# Substitutions in a minibinder against an N-acetyltransferase domain-containing protein

The target is an N-acetyltransferase domain-containing protein.

Target sequence: MVIGCVEASHCSHALLAYHGGMAGSSLMVQTVRGTQVLPHLDAVAQLRISVFGAWPYLYQGDAAYERDYLAAYAASPDSVFVLARDGDAVIGASTGLPLLDDSDAFHAPFRAAGIDPAGVFYFGESVLLPAYRGQGIGHAFFDRREAHARALGRFASTAFCSVERAPDDPRQPADYRPNDAFWRKRGYAPQPGMRVHLQWAELQHGEIDHSLVVWTRALSQ

Starting binder sequence: MDPEVERIIRELARRAESSPRARRLLEIIERILRGYPDLSDDEAREAVREVLNQFGDPELAEL

Predicted complex (target, then binder):
Amino acid sequence: MVIGCVEASHCSHALLAYHGGMAGSSLMVQTVRGTQVLPHLDAVAQLRISVFGAWPYLYQGDAAYERDYLAAYAASPDSVFVLARDGDAVIGASTGLPLLDDSDAFHAPFRAAGIDPAGVFYFGESVLLPAYRGQGIGHAFFDRREAHARALGRFASTAFCSVERAPDDPRQPADYRPNDAFWRKRGYAPQPGMRVHLQWAELQHGEIDHSLVVWTRALSQ
Amino acid sequence: MDPEVERIIRELARRAESSPRARRLLEIIERILRGYPDLSDDEAREAVREVLNQFGDPELAEL
């Protein structure tokens, strides 16, 4: 399973309101929690398969497996989905939950580093269709999840992970823009020695092991 | 507990020994109900029906 924040947009000046788009736009961002995520699982699963099929994840996804993965968020009372919509179409999604409510694979690097998983709010992914990038939706995804985690009042940090690839990998598209600068602008830093190891099917290569770097940000206030 | 939710849980439990899909649905439903003890009967029924719709094959979705 690919767990990582695939941030698909640069910082953008476009801002989405809760109950509608800016200046008559059909684009809007909607926060849903708890069991209210259930009606959206198929749409989010399809987005994950579409977006993670591209570099750097190259994920060969399965919609039934994806929906089952996302059910853990529905069962976590303090989880959050942030949906980006164009009219009725869900064109982007971003997820988070208390780290303790995610699988043990994600706890292990925190425990090994002496960080209590109970104090961590985990960002499972941000996925956004390419046509909608560059409009500030990526910032809205981080803003909404960080605000949610802060309002719960018990987390010292937010975290996510991102796949590592060799810098000269020939599969990298020539126009690929890494997300590292955006994440640093959001106040995140990669944590030396903190890795998650996940297995997923790559297109045309079958199930293989992947290493993901943990990124964290302190939640002050 | 809502009577329909109780019936669905009982039927999924009966099938779980021979059906991995029924076992998985039961696990998801039980996690949700445990995570949200304050759901009204109507809310619990709606959540359970949505789990069946999203995860069930045609037979299990009709429970």
């Amino acid at each position: 399973m690919v767990i990582g924040c695939v941030e698909a947009s640069h910082c953008s000046h476009a801002l989405l309101a809760y109950h509608g788009g800016m200046a008559g736009s059909s684009l809007m961002v909607q926060t849903v929690r708890g069991t209210q995520v259930l009606p959206h699982l198929d749409a989010v699963a399809q987005l994950r398969i579409s977006v993670f099929g591209a570099w750097p994840y190259l994920y060969q996804g399965d919609a039934a497996y994806e929906r089952d993965y996302l059910a853990a968020y529905a069962a976590s009372p303090d989880s959050v989905f942030v949906l980006a919509r164009d009219g009725d179409a869900v064109i982007g999604a971003s997820t988070g939950l208390p780290l303790l409510d995610d699988s043990d694979a994600f706890h292990a690097p925190f425990r090994a580093a002496g960080i209590d998983p109970a104090g961590v709010f985990y960002f499972g992914e941000s996925v956004l269709l390419p046509a909608y990038r560059g409009q500030g939706i990526g910032h809205a995804f981080f803003d909404r999840r960080e605000a949610h985690a802060r309002a719960l009042g018990r987390f010292a940090s937010t975290a996510f992970c991102s796949v590592e690839r060799a810098p000269d990998d020939p599969r990298q598209p020539a126009d690929y823009r890494p997300n590292d600068a955006f994440w640093r602008k959001r106040g995140y830093a990669p944590q030396p020695g903190m890795r998650v190891h996940l297995q997923w099917a790559e297109l045309q290569h079958g199930e293989i092991d992947h290493s993901l770097v943990v990124w964290t940000r302190a939640l002050s206030q | 507990m809502d009577p329909e939710v109780e019936r669905i849980i009982r039927e999924l439990a009966r099938r779980a020994e021979s059906s991995p899909r029924a076992r998985r649905l039961l696990e998801i439903i039980e996690r949700i109900l445990r995570g949200y003890p304050d759901l009204s009967d109507d809310e619990a029924r709606e959540a359970v029906r949505e789990v069946l719709n999203q995860f069930g094959d045609p037979e299990l979705a009709e429970l």

All structures and effects on binding described here are computed, not measured.

## Round 1: F55->Y

Judged against the starting design, which is the first baseline, the F55->Y variant's predicted hold on the target is looser. In binder helix 3, F55 rests against target L41, R67 and A71, whereas the tyrosine variant cannot be placed reliably. The added hydroxyl may be too bulky or polar for this site.

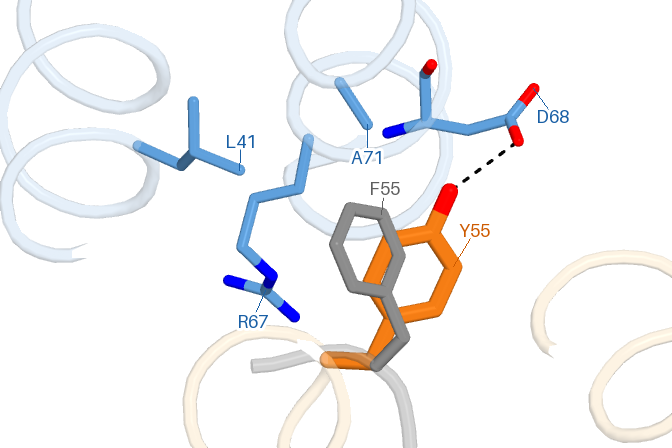
F55->Y, with the old side chain in gray, the new one in orange, and target L41, R67, D68 and A71 in blue. Here and below, any dashes link polar atoms that lie close in one sampled model; a bond that most other predictions lack is treated as absent in the text.

## Round 2: G35->Y

The sequence containing G35->Y is predicted to bind more loosely. G35, in binder helix 2, only grazes target A75 and P77, and with tyrosine no dependable bound arrangement emerges. The gap is probably too narrow for a ring.

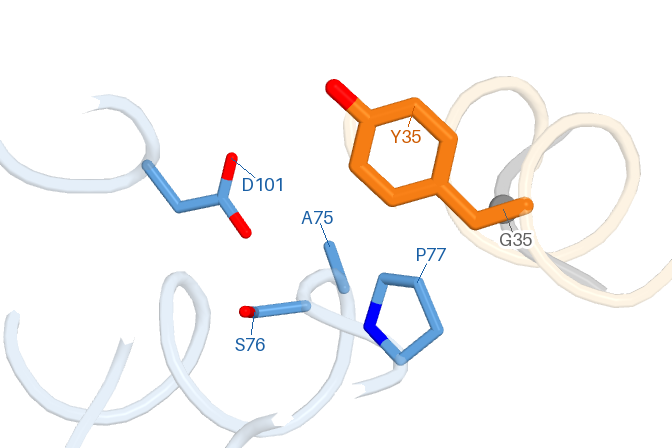
G35->Y beside target A75, S76, P77 and D101.

## Round 3: V51->I

The V51->I variant is expected to bind more strongly, and it becomes the baseline. Both side chains meet target L38 from helix 3. Elsewhere, binder I32 gains contact with target A74, and binder L39 with target T35, so the extra carbon may act by adjusting how the binder sits.

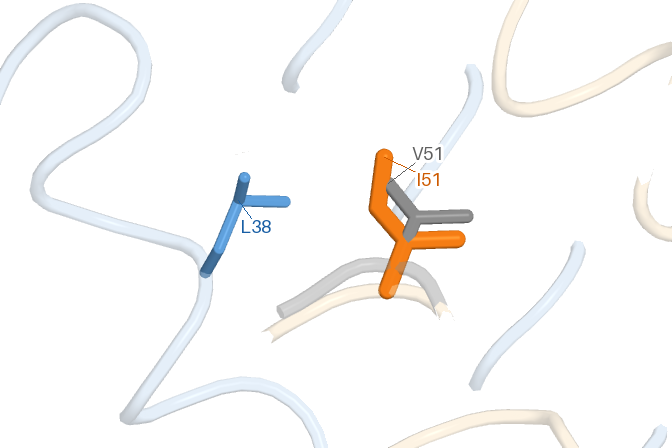
V51->I beside target L38.

## Round 4: G35->A

In mutant G35->A, modelled binding is enhanced, and the substitution is kept. Alanine settles against target A75 and P77, which glycine hardly reaches, although binder Y36 loses packing with target A74 and A75 and a hydrogen bond to the S76 backbone. A methyl group seems to fill a space too small for tyrosine.

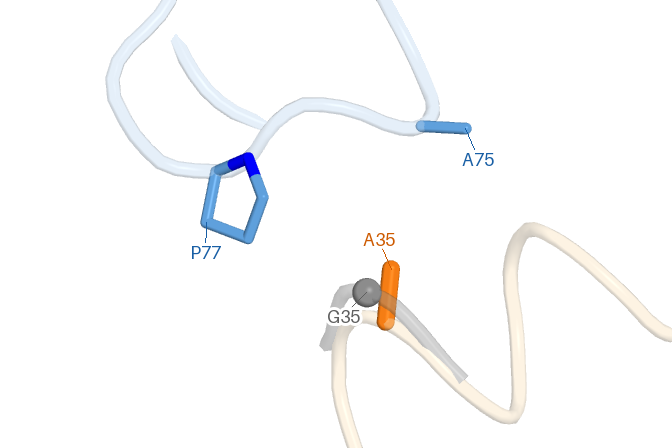
G35->A beside target A75 and P77.

## Round 5: I32->W

Predicted engagement of the target by the I32->W variant wanes sharply. I32, in helix 2, lies against target A74 and A75, while tryptophan leaves the binder's position uncertain. Packing against alanines brings the helices close, which probably leaves no room for an indole ring.

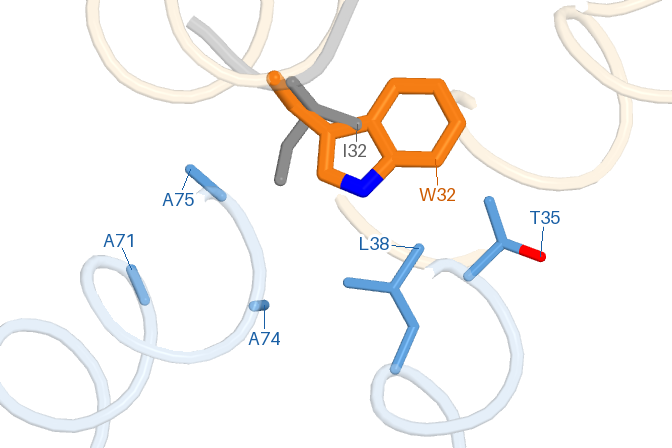
I32->W among target T35, L38, A71, A74 and A75.

## Round 6: A47->V

The A47->V variant's computed hold is firmer than the baseline's, so valine is carried forward. This helix 3 position contacts target T35 before and after, and the branched side chain may cover it more fully. Binder Y36 and Q54 gain hydrogen bonds to the backbones of target T35 and L38, respectively. Y36 also recovers contact with target A75, while binder I28 leaves target A71.

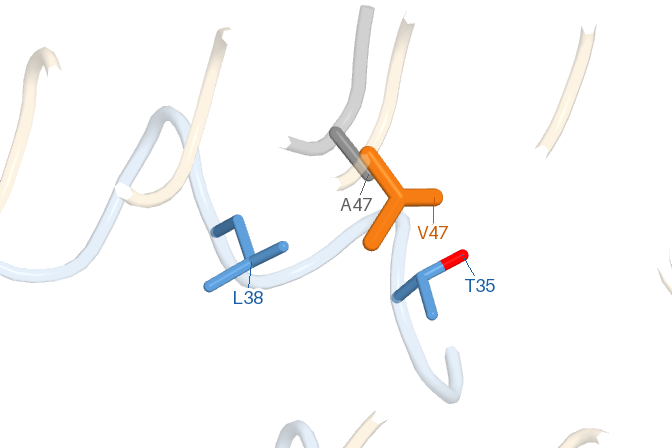
A47->V beside target T35 and L38.

## Round 7: F55->L

The sequence containing F55->L is predicted to bind more tightly and becomes the baseline. Leucine keeps target R67 but gives up L41 and A71, and binder R21 forms a salt bridge with target D68. Binder R31 and Y36 lose packing with target A72 and A75, respectively, and Q54 loses its hydrogen bond to target L38. The contacts do not clearly explain the gain, but together with the tyrosine result it suggests that a smaller, nonpolar side chain fits better.

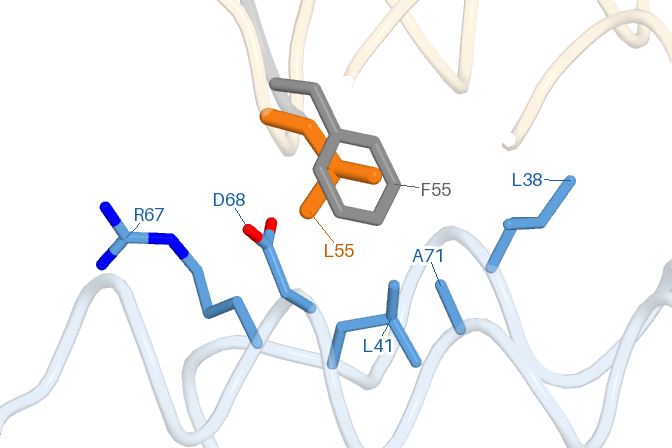
F55->L among target L38, L41, R67, D68 and A71.

## Round 8: Y36->Q

The Y36->Q variant is expected to show much weaker binding than the baseline. From the loop between helices 2 and 3, Y36 hydrogen-bonds to the backbones of target T35 and A74 and packs against both residues and P77. Glutamine retains only the bond to A74. Losing the ring's packing and the other bond apparently outweighs a new contact between binder V47 and target L38.

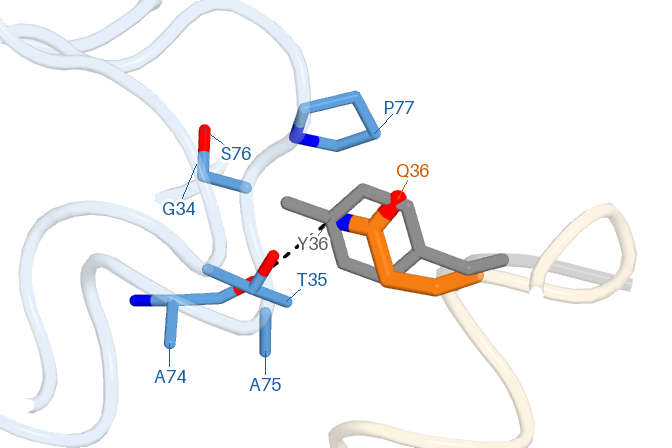
Y36->Q among target G34, T35, A74 and P77.

## Round 9: R24->K

In mutant R24->K, predicted binding is roughly preserved, and the baseline keeps arginine. The salt bridge from this helix 2 position to target D68 gives way to simple packing. Lysine still places a positive charge near the aspartate, which may suffice.

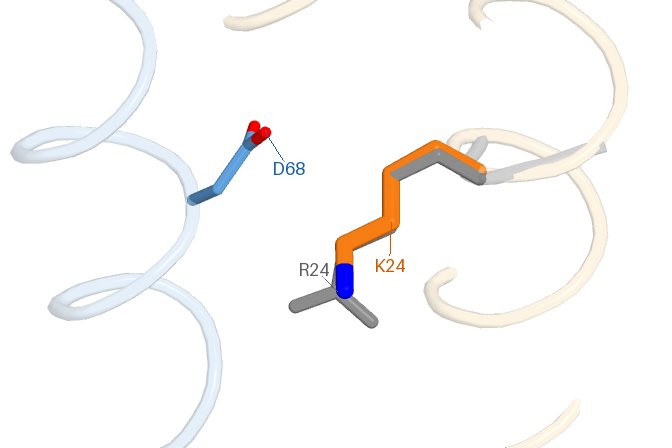
R24->K beside target D68.

## Round 10: I28->P

Modelled engagement by the I28->P variant falls steeply. Binder I28 only brushes target D68 and A71, yet the proline variant has no well-defined placement. Proline lacks the backbone hydrogen-bond donor that a helix needs, so disruption of helix 2 is the likely cause.

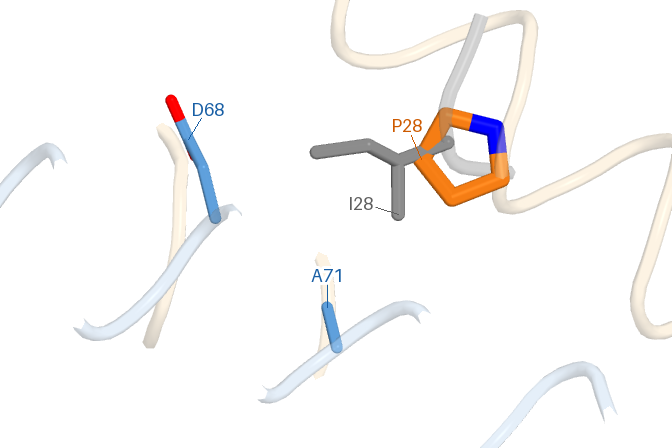
I28->P beside target D68 and A71.

## Round 11: I51->V

Against the baseline, the I51->V variant's predicted hold is neither firmer nor looser, and isoleucine stays. Either residue contacts target L38. Binder R24, I28 and Y36 gain packing with target D68, A71 and A75, respectively, while Y36 loses packing with target A74 and Q54 loses hydrogen bonds to the target backbone at P39 and D42. The advantage of isoleucine in round 3 thus appears to depend on the surrounding sequence.

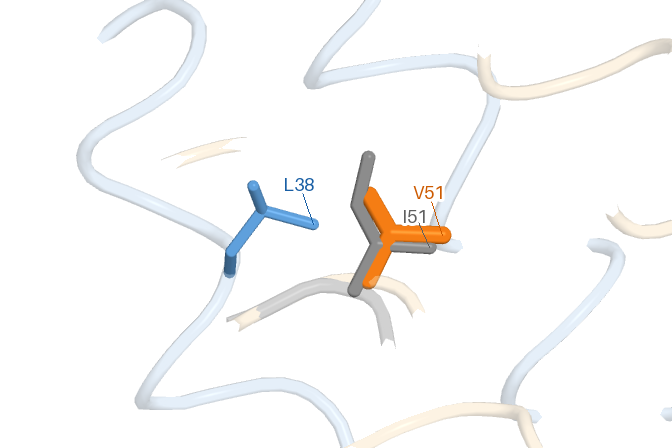
I51->V beside target L38.

## Round 12: I32->V + L39->F + N53->K

The sequence containing I32->V + L39->F + N53->K is computed to bind more tightly, and all three enter the baseline. V32 keeps isoleucine's contacts with target A74 and A75. In the binder loop, F39 just reaches target T35, where leucine has no lasting contact, and position 53 in helix 3 has no steady partner before or after. Binder I28 and L55 regain target A71 and L41, respectively. Meanwhile Y36 loses packing with target A74, and target P39 loses its contact with E50 and its backbone hydrogen bond with Q54. No single substitution can be credited.

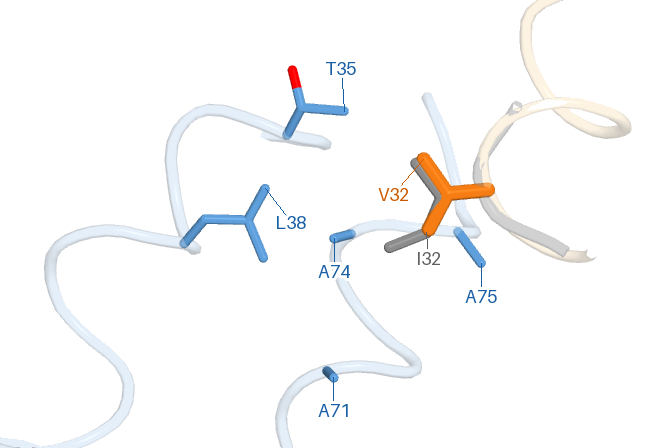
I32->V among target T35, L38, A71, A74 and A75.

## Round 13: Y36->F

Weaker binding than the baseline is expected of the Y36->F variant. Phenylalanine still lies against target T35 and P77 and adds G34, and binder F39 closes onto target T35. However, the hydrogen bonds to the target backbone at T35 and A74 disappear, suggesting that the hydroxyl matters alongside the ring.

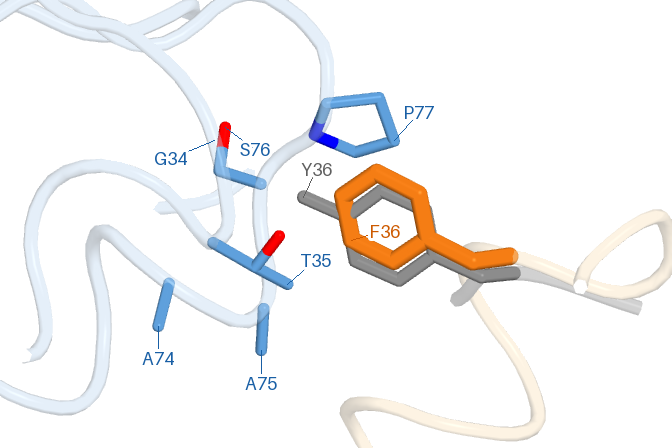
Y36->F among target G34, T35, A74 and P77.

## Round 14: R21->P + A35->T + Q54->H

In mutant R21->P + A35->T + Q54->H, predicted binding is greatly diminished. Proline removes the salt bridge from position 21 to target D68 and may disturb helix 2. The new threonine keeps contact with target P77 but trades packing against A75 for a hydrogen bond to its backbone. H54, like glutamine, meets target L38 and P39 from helix 3. Binder L55 gains target A71, and V32 loses target A74. The lost salt bridge is a plausible cause, but the three effects cannot be separated.

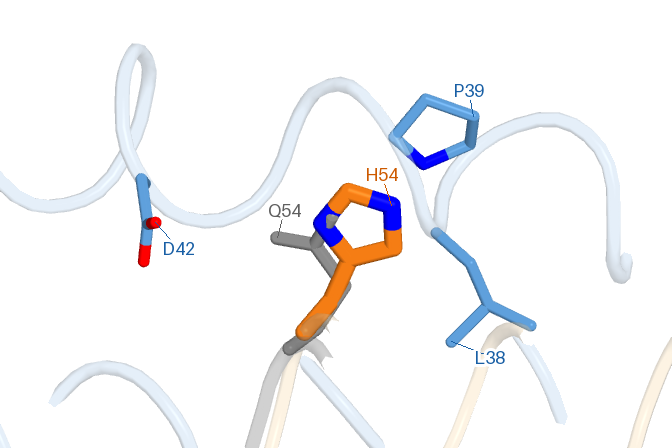
Q54->H beside target L38, P39 and D42.

## Round 15: A61->Q

Computed engagement by the A61->Q variant persists essentially unchanged, and alanine is retained. Neither residue makes a lasting target contact from this loop near the binder's C-terminus, which is consistent with the neutral outcome.

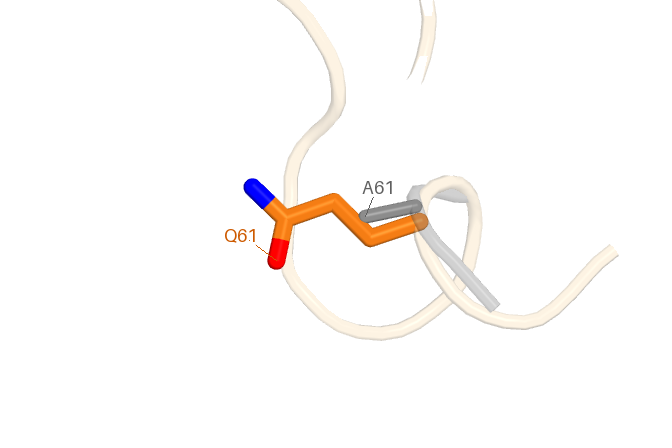
A61->Q, with no target residue near enough to be drawn.

## Round 16: Y36->H

Relative to the baseline, the Y36->H variant's modelled hold is looser. Histidine maintains packing with target T35 and P77 but makes neither of tyrosine's hydrogen bonds, perhaps because it is too short. Binder F39 gains contact with target T35, while I28 and L55 part from target A71 and L41.

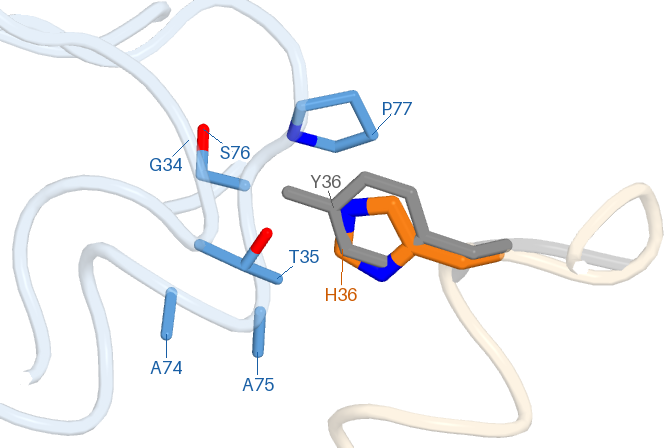
Y36->H among target G34, T35, A74 and P77.

## Round 17: R24->K

The sequence containing R24->K, now made on the round 12 baseline, is predicted to bind about as tightly, and arginine again stays. As in round 9, packing replaces the salt bridge with target D68, so the exchange is tolerated in both backgrounds.

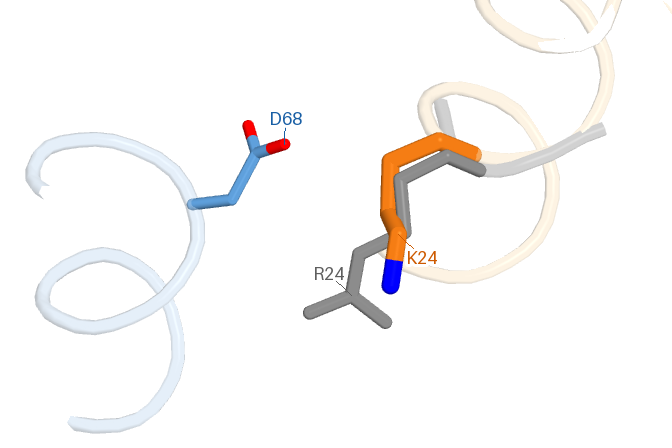
R24->K beside target D68.

## Round 18: E50->I

The E50->I variant is expected to bind more weakly than the baseline and is not kept. Both residues contact target L38 from helix 3, but neighbouring binder Q54 loses its own contact with that leucine. The branched side chain may disturb local packing, offsetting any benefit of greater hydrophobicity.

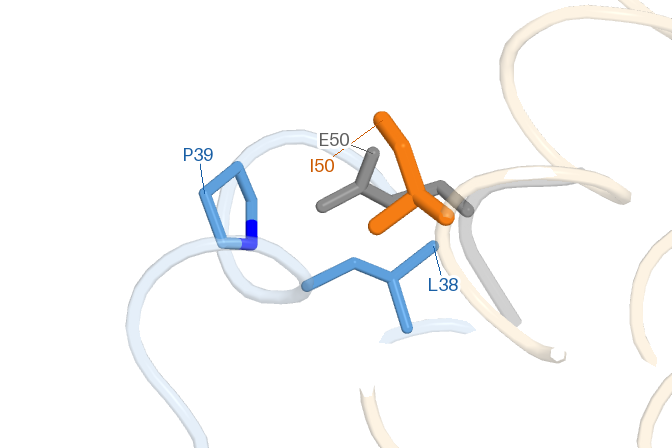
E50->I beside target L38 and P39.

## The final design and the target's preferences

The best design is the round 12 baseline, which is predicted to bind far better than the start and has a confidently modelled interface. It carries I32->V + G35->A + L39->F + A47->V + V51->I + N53->K + F55->L.

Final binder sequence: MDPEVERIIRELARRAESSPRARRLLEIIERVLRAYPDFSDDEAREVVREILKQLGDPELAEL

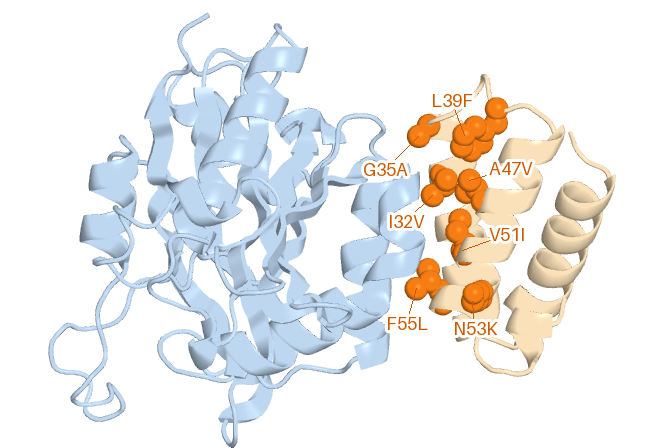
The final complex, with the target in pale blue, the binder in pale orange and the side chains that differ from the start as orange spheres.

The predictions favor tyrosine at binder position 36, where it combines packing against target T35 and P77 with hydrogen bonds to the target backbone. Facing target A74, A75 and P77, they favor compact nonpolar residues: alanine at 35 and valine or isoleucine at 32. Along helix 3 they favor aliphatic side chains, with valine at 47 against target T35, isoleucine at 51 against L38 (valine matches it in a later background), and leucine at 55 against L41 and R67. Binder arginines 21 and 24 pair with target D68, and lysine serves about equally at 24.

The predictions disfavor large aromatic residues at binder positions 32 and 35, tyrosine at 55, isoleucine in place of E50, proline at 28 within helix 2, and every tested replacement of Y36.